Researcher: The target is the XRE family plasmid maintenance system antidote protein from Zymomonas mobilis.

Target sequence: MAYTLPHPQPVGGFIRRNILERNNLSVTEAAQILGVGRPALSNMLNGNSRLSERMAAAISAVFEISVETLLNIQHLTDLKEAQEITKDLIKSKKVKKFVPHQGHEIAAM

Starting nanobody, numbered sequentially along the chain: QVQLVESGGGLVQPGGSLRLSCAASGFTDPDSTFAWFRQAPGKEREGVSWLYPGIRIITYVDSVKDRFTISRHNANNTVYLQMNMLKPEDTAIYYCAAKPVRRGRPPSDGDYYWGQGTQVTVSS

Co-folded model of the target and the binder:
Amino acid sequence: MAYTLPHPQPVGGFIRRNILERNNLSVTEAAQILGVGRPALSNMLNGNSRLSERMAAAISAVFEISVETLLNIQHLTDLKEAQEITKDLIKSKKVKKFVPHQGHEIAAM
Amino acid sequence: QVQLVESGGGLVQPGGSLRLSCAASGFTDPDSTFAWFRQAPGKEREGVSWLYPGIRIITYVDSVKDRFTISRHNANNTVYLQMNMLKPEDTAIYYCAAKPVRRGRPPSDGDYYWGQGTQVTVSS
Repeated sequence: MAYTLPHPQPVGGFIRRNILERNNLSVTEAAQILGVGRPALSNMLNGNSRLSERMAAAISAVFEISVETLLNIQHLTDLKEAQEITKDLIKSKKVKKFVPHQGHEIAAM
Repeated sequence: QVQLVESGGGLVQPGGSLRLSCAASGFTDPDSTFAWFRQAPGKEREGVSWLYPGIRIITYVDSVKDRFTISRHNANNTVYLQMNMLKPEDTAIYYCAAKPVRRGRPPSDGDYYWGQGTQVTVSS
């Protein structure tokens, strides 16, 4: 299986490993380089907050990684979570599938 | 073993210049971080300038921006701090610091090695 997942890594872990650790940066040093508050960076790295568009832009401007890559990593986690929620909603039957109205569906347009 | 030896401190009048040197040895990775810190009387030690060779970034605390320049001469493994337009508030003990590259664990502010410091006094 070419796409069997281990759990997608949160974007904070990706940044900690591939930006901070790879470049020998502490959280304090990275915050200074990026021009952001240390608590804000720490919370994002630990998964306590999302990667904002502003912080993604700062990381991209300083390090050679695209904004698209960073936001796509976060998106993969969001997608996985949404897919699990969808499965749970269907399995629990807390919602009903949409059934088009007979005779009112616009199939002849 | 990591060794850092500072030199170049002294007494200078306001508006003057000094060049601090730090002879560093015991590092095997050229991407080790180098920094200058200072501690003024009655104050906590603060970072002044950082050199991140691996990502080719240099940073400064705002109060010294455009007046101080950090550099490294790879041939003799010496880090410099050129200090221009010195002010009385720059009076402090200046420390050379280095954080060796460590693989396989998160970098920490506690990973810095420190020199013994050199006194800079800016006074009329």

Every structure and outcome we discuss is a computed prediction, not a measurement.

The first candidate is Y52K, in the binder's CDR2. Tyr52 rests against the target's Leu25, Glu29 and Ile33. In which direction does Y52K push predicted binding?

Modeller: Downward, so the starting design remains the running best. The variant cannot be placed reliably on the target. Lysine could in principle pair with Glu29, but it probably makes a poor substitute for a broad ring covering the hydrophobic Leu25 and Ile33.

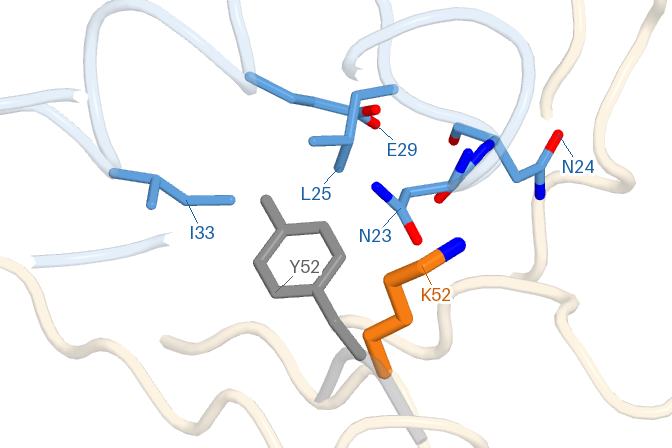
Y52K laid onto the earlier design's pose, with the old side chain gray, the new one orange and target residues, including Leu25, Glu29 and Ile33, blue. Each close-up shows one of several predicted models, with close polar atoms joined by dashes; the text counts only contacts that most of the models share.

Researcher: Gly54, in the same binder loop, makes no consistent contact with the target. Gain, loss or no change from G54L?

Modeller: A predicted gain, and G54L enters the running best. Leu54 lies against the target's Asn23. Nearby, the target's Asn24 gains a hydrogen bond from the backbone of the binder's Pro100, while losing those from Thr33 and the Lys99 backbone. The likely benefit is a side chain that reaches surface glycine leaves uncovered.

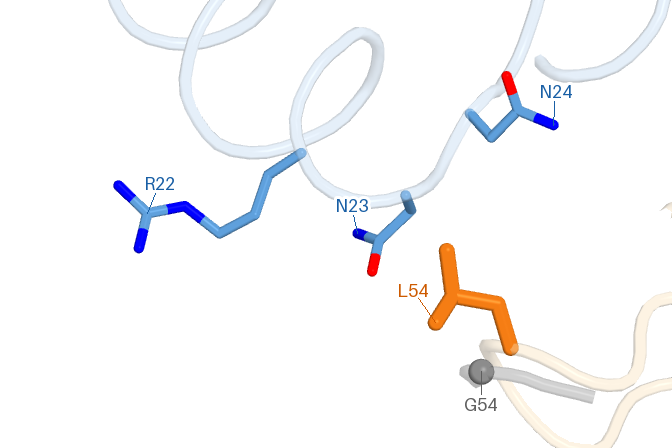
G54L beside the target's Arg22, Asn23 and Asn24.

Researcher: In CDR3, the binder's Pro106 only grazes the target's Glu21. Is predicted binding diminished in the P106V variant?

Modeller: No, it is enhanced, and P106V is carried forward. Val106 nestles against Arg16, Leu20 and Glu21 on a target helix, and the binder's Arg102 gains a backbone hydrogen bond to the target's Asn24. The binder's Pro107 leaves Glu21, and its Asp109 no longer sits close to the like-charged Glu29 of the target. Valine plausibly suits this patch by covering both the leucine and the nonpolar stems of the charged residues.

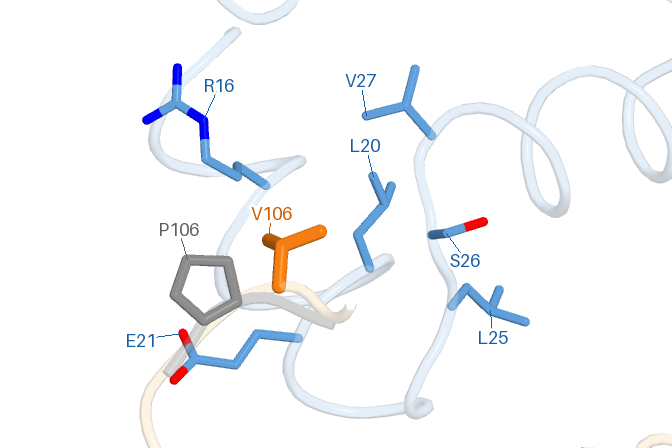
P106V with the target's Arg16, Leu20 and Glu21.

Researcher: The binder's Ile55, in CDR2, sits against the target's Asn23 and Leu25. Is I55R likely to be harmful to binding?

Modeller: Yes, it is predicted to be harmful, so isoleucine stays. Arg55 contacts the target's Asn23 and Phe63, hydrogen bonding to the former and to the backbone of the latter. However, the binder's Thr59 loses its hydrogen bond to the target's Gln32, the bonds around Asn24 revert to their starting arrangement, and the binder's Asp109 again approaches the target's Glu29. The new polar bonds may not repay those shifts and the lost packing on Leu25.

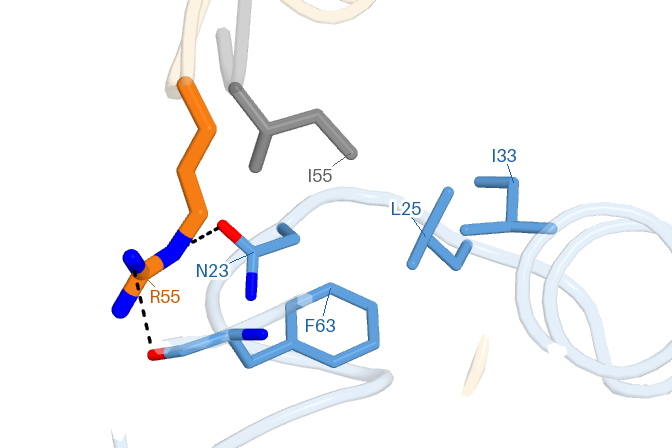
I55R among the target's Asn23, Leu25, Ile33 and Phe63.

Researcher: Tyr112, in the binder's CDR3, leans on the target's Glu29 and hydrogen bonds to it. In the computational model, does Y112E tighten or loosen the complex?

Modeller: It loosens the complex greatly, and Tyr112 is kept. No dependable bound arrangement emerges. The probable cause is that glutamate removes both the ring and its hydrogen bond donor, while bringing a negative charge up to the negative Glu29.

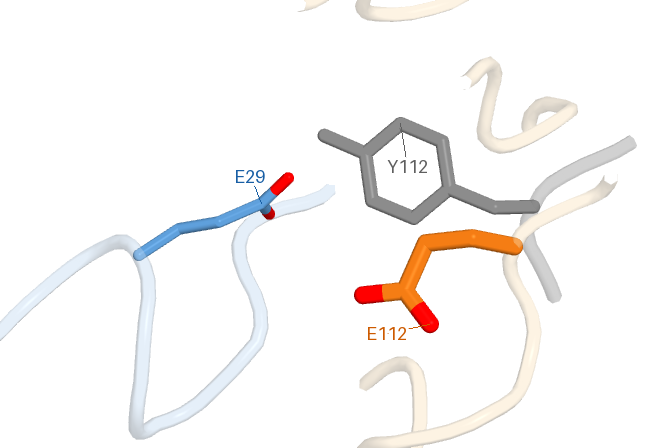
Y112E and the target's Glu29.

Researcher: The binder's Pro107, also in CDR3, lies on the target's Asn24 and Leu25. Which way does P107Y push modelled binding?

Modeller: Steeply downward, so proline stays. Tyr107 still touches both residues and reaches the target's Ser26, and the binder's Ile57 picks up the target's Ile33. But the binder's Val106 comes away from Arg16 and Leu20, and its Thr59 loses the bond to Gln32. The bulky ring may displace its neighbour, and the loop may also miss proline's rigidity.

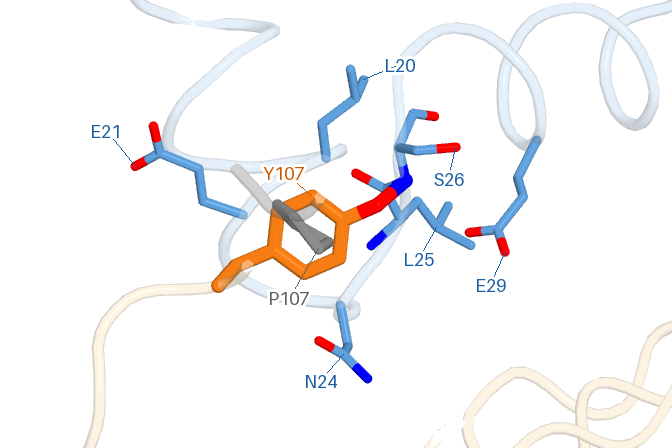
P107Y with the target's Asn24, Leu25 and Ser26.

Researcher: Arg105 in the binder's CDR3 hydrogen bonds through its backbone to the target's Glu21. Gain, loss or no change from R105H?

Modeller: Essentially no change is predicted, and the running best stands. His105 has no lasting contact with the target. Among other shifts, the backbone bonding to the target's Asn24 passes from the binder's Pro100 and Arg102 to Lys99, Val106 loses the target's Arg16, and Pro107 regains Glu21. The loop seems able to settle in another, comparable way.

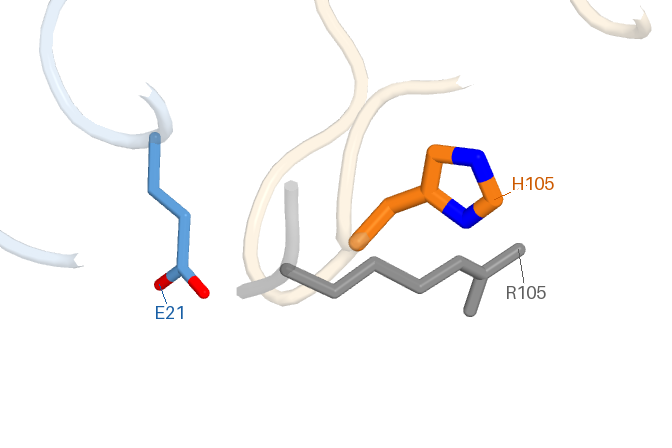
R105H near the target's Glu21.

Researcher: The binder's Thr59, in CDR2, hydrogen bonds to the target's Gln32. Is computed binding diminished in the T59Y variant?

Modeller: No, it is about the same, and threonine is retained. Tyr59 rests against Gln32, while the binder's Tyr52 now supplies a hydrogen bond to it. With Gln32 still engaged, the exchange appears to be an even one.

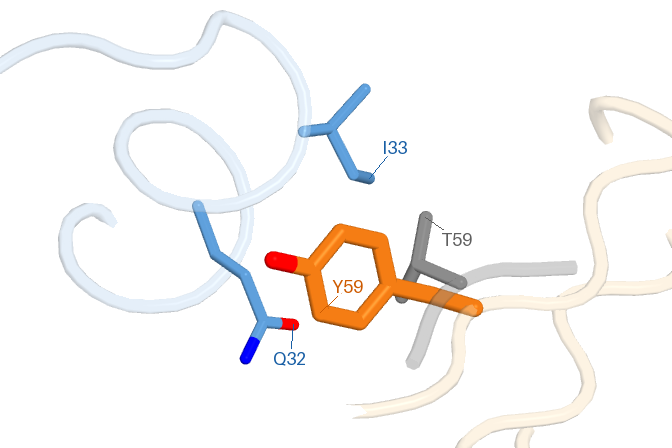
T59Y beside the target's Gln32 and Ile33.

Researcher: Asp109, in the binder's CDR3, hydrogen bonds to the target's Ser26 and Thr28. Is D109G expected to harm binding?

Modeller: Yes, severe harm is predicted, so Asp109 stays. The variant has no trustworthy placement on the target. A carboxylate is a good acceptor for serine and threonine hydroxyls, and glycine has no side chain to replace it. Added loop flexibility could compound the loss.

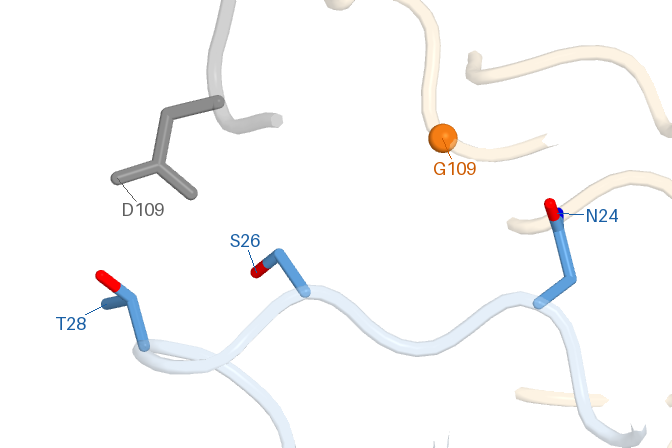
D109G laid onto the earlier design's pose, with the target's Asn24, Ser26 and Thr28.

Researcher: I55F returns to the binder's Ile55, which touches the target's Asn23 and Leu25. Does it tighten or loosen the modelled complex?

Modeller: It loosens it greatly and is dropped. The bound structure is too uncertain to read contacts from. Since phenylalanine and arginine both do worse than isoleucine, I infer that this site favors a compact side chain, and that being hydrophobic is not enough.

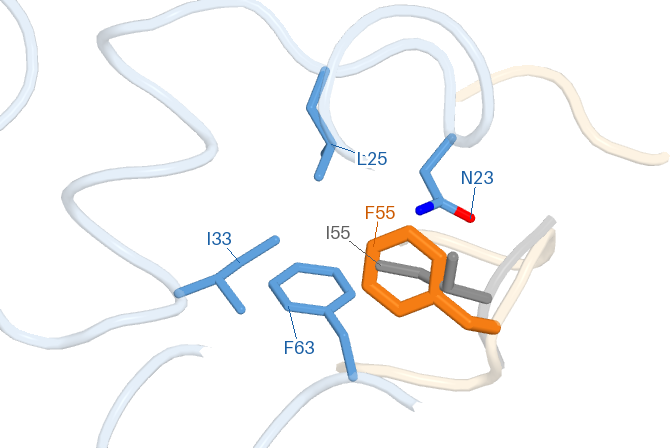
I55F among the target's Asn23, Leu25, Ile33 and Phe63.

Researcher: The binder's Arg102, in CDR3, makes a backbone hydrogen bond to the target's Asn24. In which direction does R102I move predicted binding?

Modeller: Upward, and R102I joins G54L and P106V in the running best. Ile102 makes the same backbone bond, so the contacts do not explain the gain. A beta-branched residue might steady the loop, but that is conjecture.

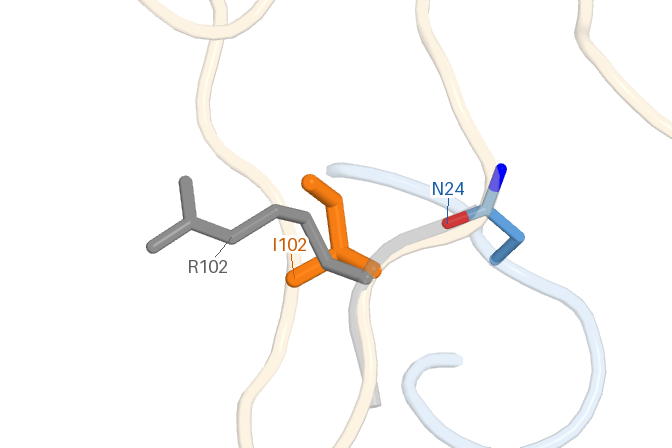
R102I and the target's Asn24.

Researcher: Trp50, in the binder's CDR2, lies against the target's Gln32. Gain, loss or no change from W50T?

Modeller: No appreciable change in the prediction, so tryptophan remains. Thr50 makes no persistent contact, and the binder's Thr59 also loses its hydrogen bond to Gln32. That both can go at so little cost suggests Gln32 is a minor part of the site.

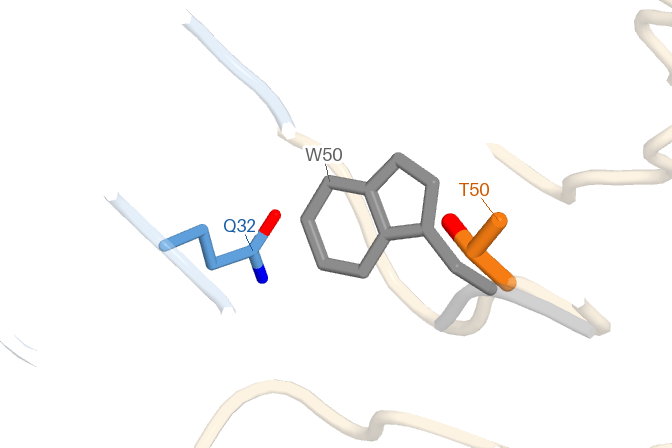
W50T and the target's Gln32.

Researcher: The binder's Lys99, in CDR3, forms a salt bridge with the target's Glu29 and a hydrogen bond to the backbone of its Asn24. Is predicted binding diminished in the K99L variant?

Modeller: Yes, greatly diminished, and lysine is kept. Leu99 only brushes those two residues. Leucine can neither pair with a carboxylate nor donate a side-chain hydrogen bond, which probably leaves this polar spot unsatisfied.

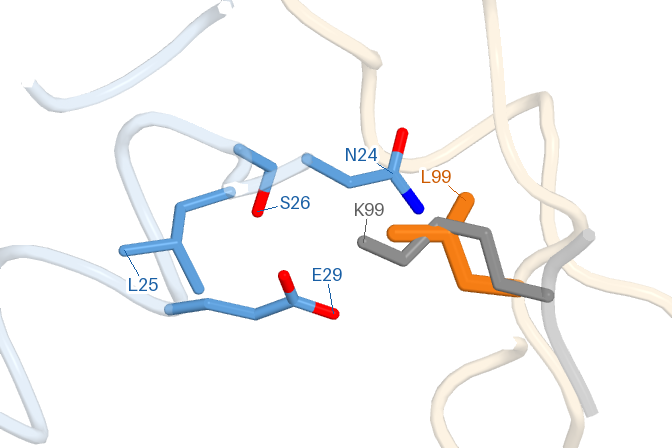
K99L with the target's Asn24, Leu25, Ser26 and Glu29.

Researcher: Ser108, in the binder's CDR3, has only glancing contact with the target's Ser26. Is S108Y likely to be harmful?

Modeller: No, it is predicted to be neutral, and the running best is unchanged. Tyr108 hardly engages Ser26 either, although the binder's Asp109 gains a hydrogen bond to it. There seems to be room for a ring here, but little for it to hold.

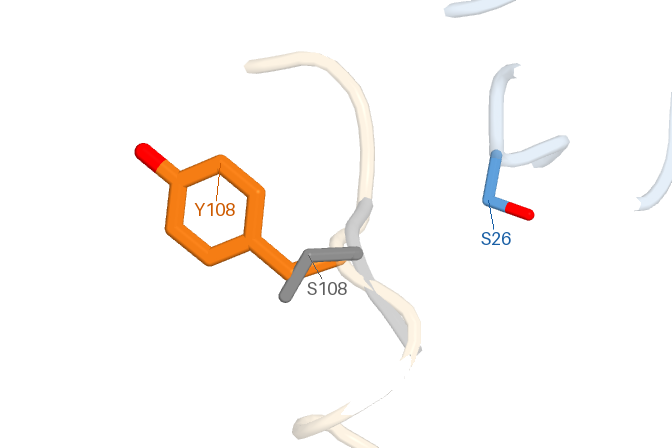
S108Y near the target's Ser26.

Researcher: The binder's Val101, in the same loop, just skims the target's Asn24. In the model, does V101Q tighten or loosen the complex?

Modeller: Neither; the modelled complex fares about the same, and valine stays. Gln101 makes fuller contact with Asn24. Several binder residues already surround that asparagine, so more contact may add little.

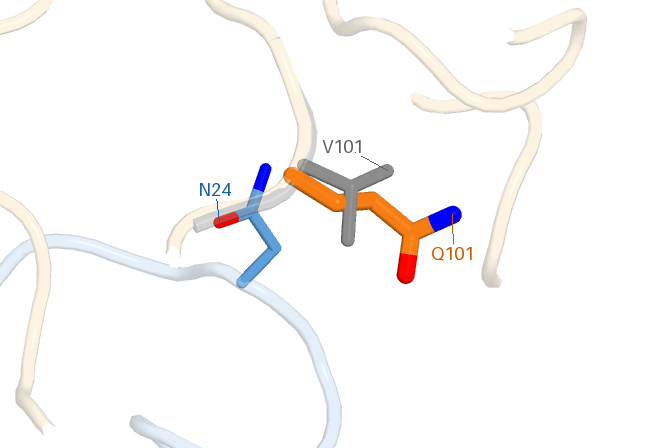
V101Q beside the target's Asn24.

Researcher: Leu54, adopted earlier in the binder's CDR2, rests on the target's Asn23. Which way does L54Q push computed binding?

Modeller: Nowhere much, so leucine is retained. Gln54 keeps the contact with Asn23 and adds a hydrogen bond to the backbone of the target's Arg22. With leucine ahead of glycine and level with glutamine, reaching Asn23 appears to matter more than polarity. The extra bond may merely replace one with water.

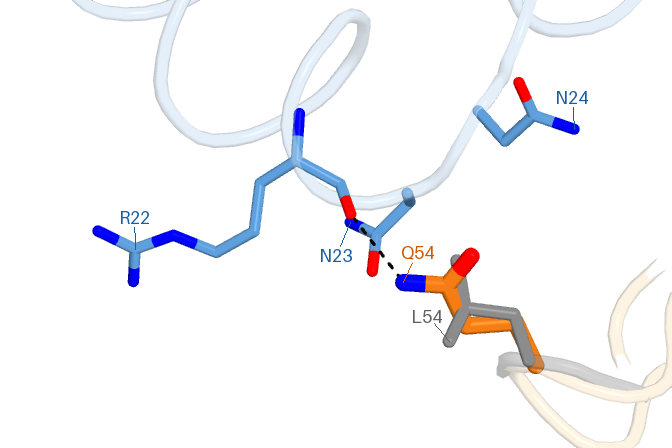
L54Q with the target's Arg22, Asn23 and Asn24.

Researcher: K99Y revisits the binder's Lys99, the partner of the target's Glu29 and Asn24 backbone. Gain, loss or no change?

Modeller: A large predicted loss, and Lys99 stays. Tyr99 preserves the hydrogen bond and lies against Asn24, while the binder's Val101 and Val106 gain contact with the target's Asn24 and Ser26, respectively. But the salt bridge is gone, and the binder's Asp109 is close to Glu29 again. Leucine and tyrosine both lack the positive charge, which points to that charge as the important feature.

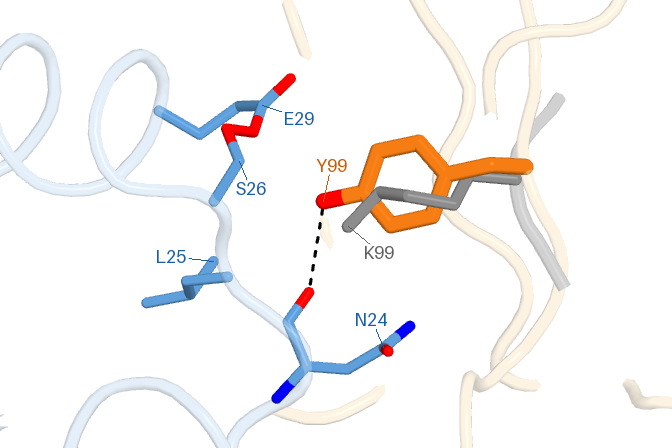
K99Y with the target's Asn24, Leu25, Ser26 and Glu29.

Researcher: P107Y comes up again, now on a running best that includes R102I. The binder's Pro107 still sits on the target's Asn24 and Leu25. Is predicted binding diminished in this candidate?

Modeller: Yes, sharply, and proline is kept. This time the variant has no reliable bound position. A large loss in both backgrounds supports the idea that the spot suits a small, rigid residue better than a bulky aromatic one.

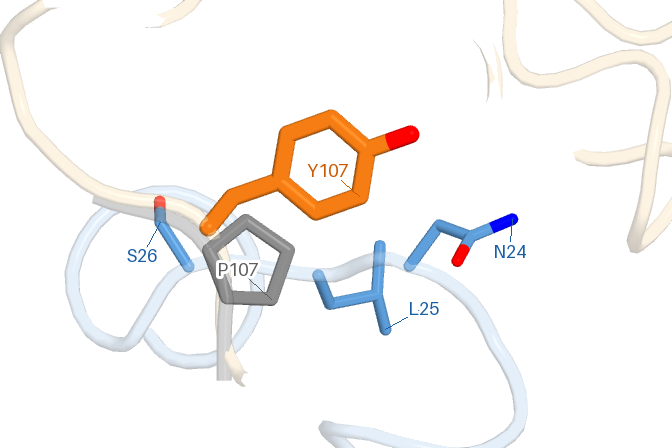
P107Y beside the target's Asn24, Leu25 and Ser26.

Researcher: The binder's Pro100, in CDR3, hydrogen bonds through its backbone to the target's Asn24. Is P100N expected to harm binding?

Modeller: No, it is expected to be neutral, and it is not carried forward. Asn100 keeps the bond. Because the main chain makes this contact, the side chain presumably matters little.

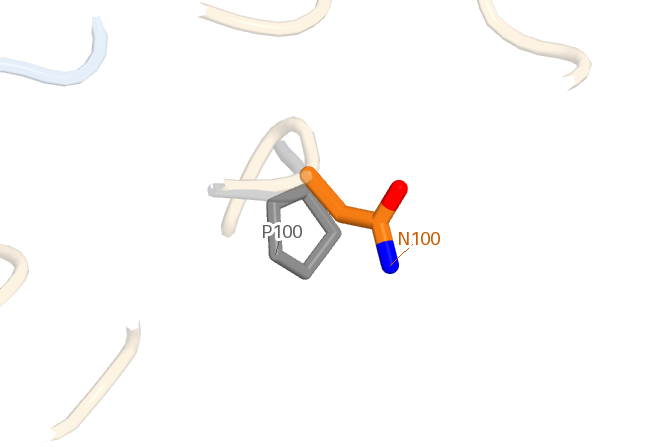
P100N, with no target residue near enough to be drawn.

Researcher: Which design is best overall?

Modeller: G54L/R102I/P106V. It is predicted to bind far better than the starting nanobody, with moderate confidence in the modelled interface.

Its sequence: QVQLVESGGGLVQPGGSLRLSCAASGFTDPDSTFAWFRQAPGKEREGVSWLYPLIRIITYVDSVKDRFTISRHNANNTVYLQMNMLKPEDTAIYYCAAKPVIRGRVPSDGDYYWGQGTQVTVSS

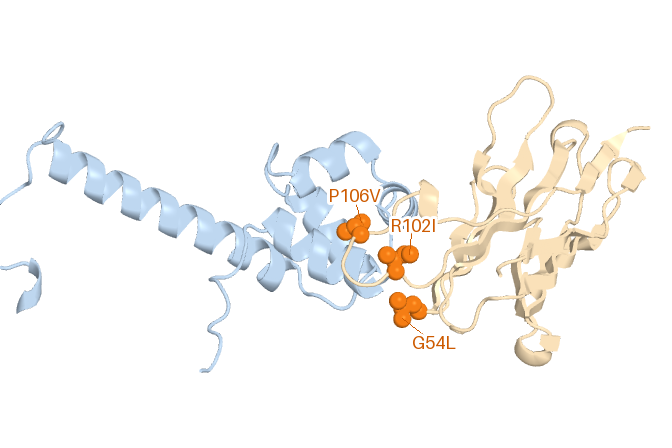
The whole final complex, with the target pale blue, the binder pale orange and the side chains changed by G54L/R102I/P106V as orange spheres.

Researcher: What does this target want from a binder?

Modeller: The predictions favor well-matched polar partners around the target's Glu29: a positive lysine at binder position 99 and a hydrogen-bonding tyrosine at 112, with aspartate at 109 facing the target's Thr28 and Ser26. They also favor close-fitting cover for the target's Leu25, from the binder's aromatic Tyr52 and compact Ile55 and Pro107.

Beyond that core, they favor valine at binder position 106 against the target's Arg16, Leu20 and Glu21, and leucine or glutamine at 54 to reach its Asn23. The CDR3 backbone holds the target's Asn24, and isoleucine is preferred to arginine at 102 for reasons the contacts leave open. Binder positions 50, 59, 100, 101, 105 and 108 each tolerate the one substitution tried, without clear benefit.

The predictions argue against removing the charge at 99 or the side chain at 109, putting an acid at 112, trading the ring at 52 for lysine, or adding bulk at 55 or 107, even when the replacement makes new contacts of its own.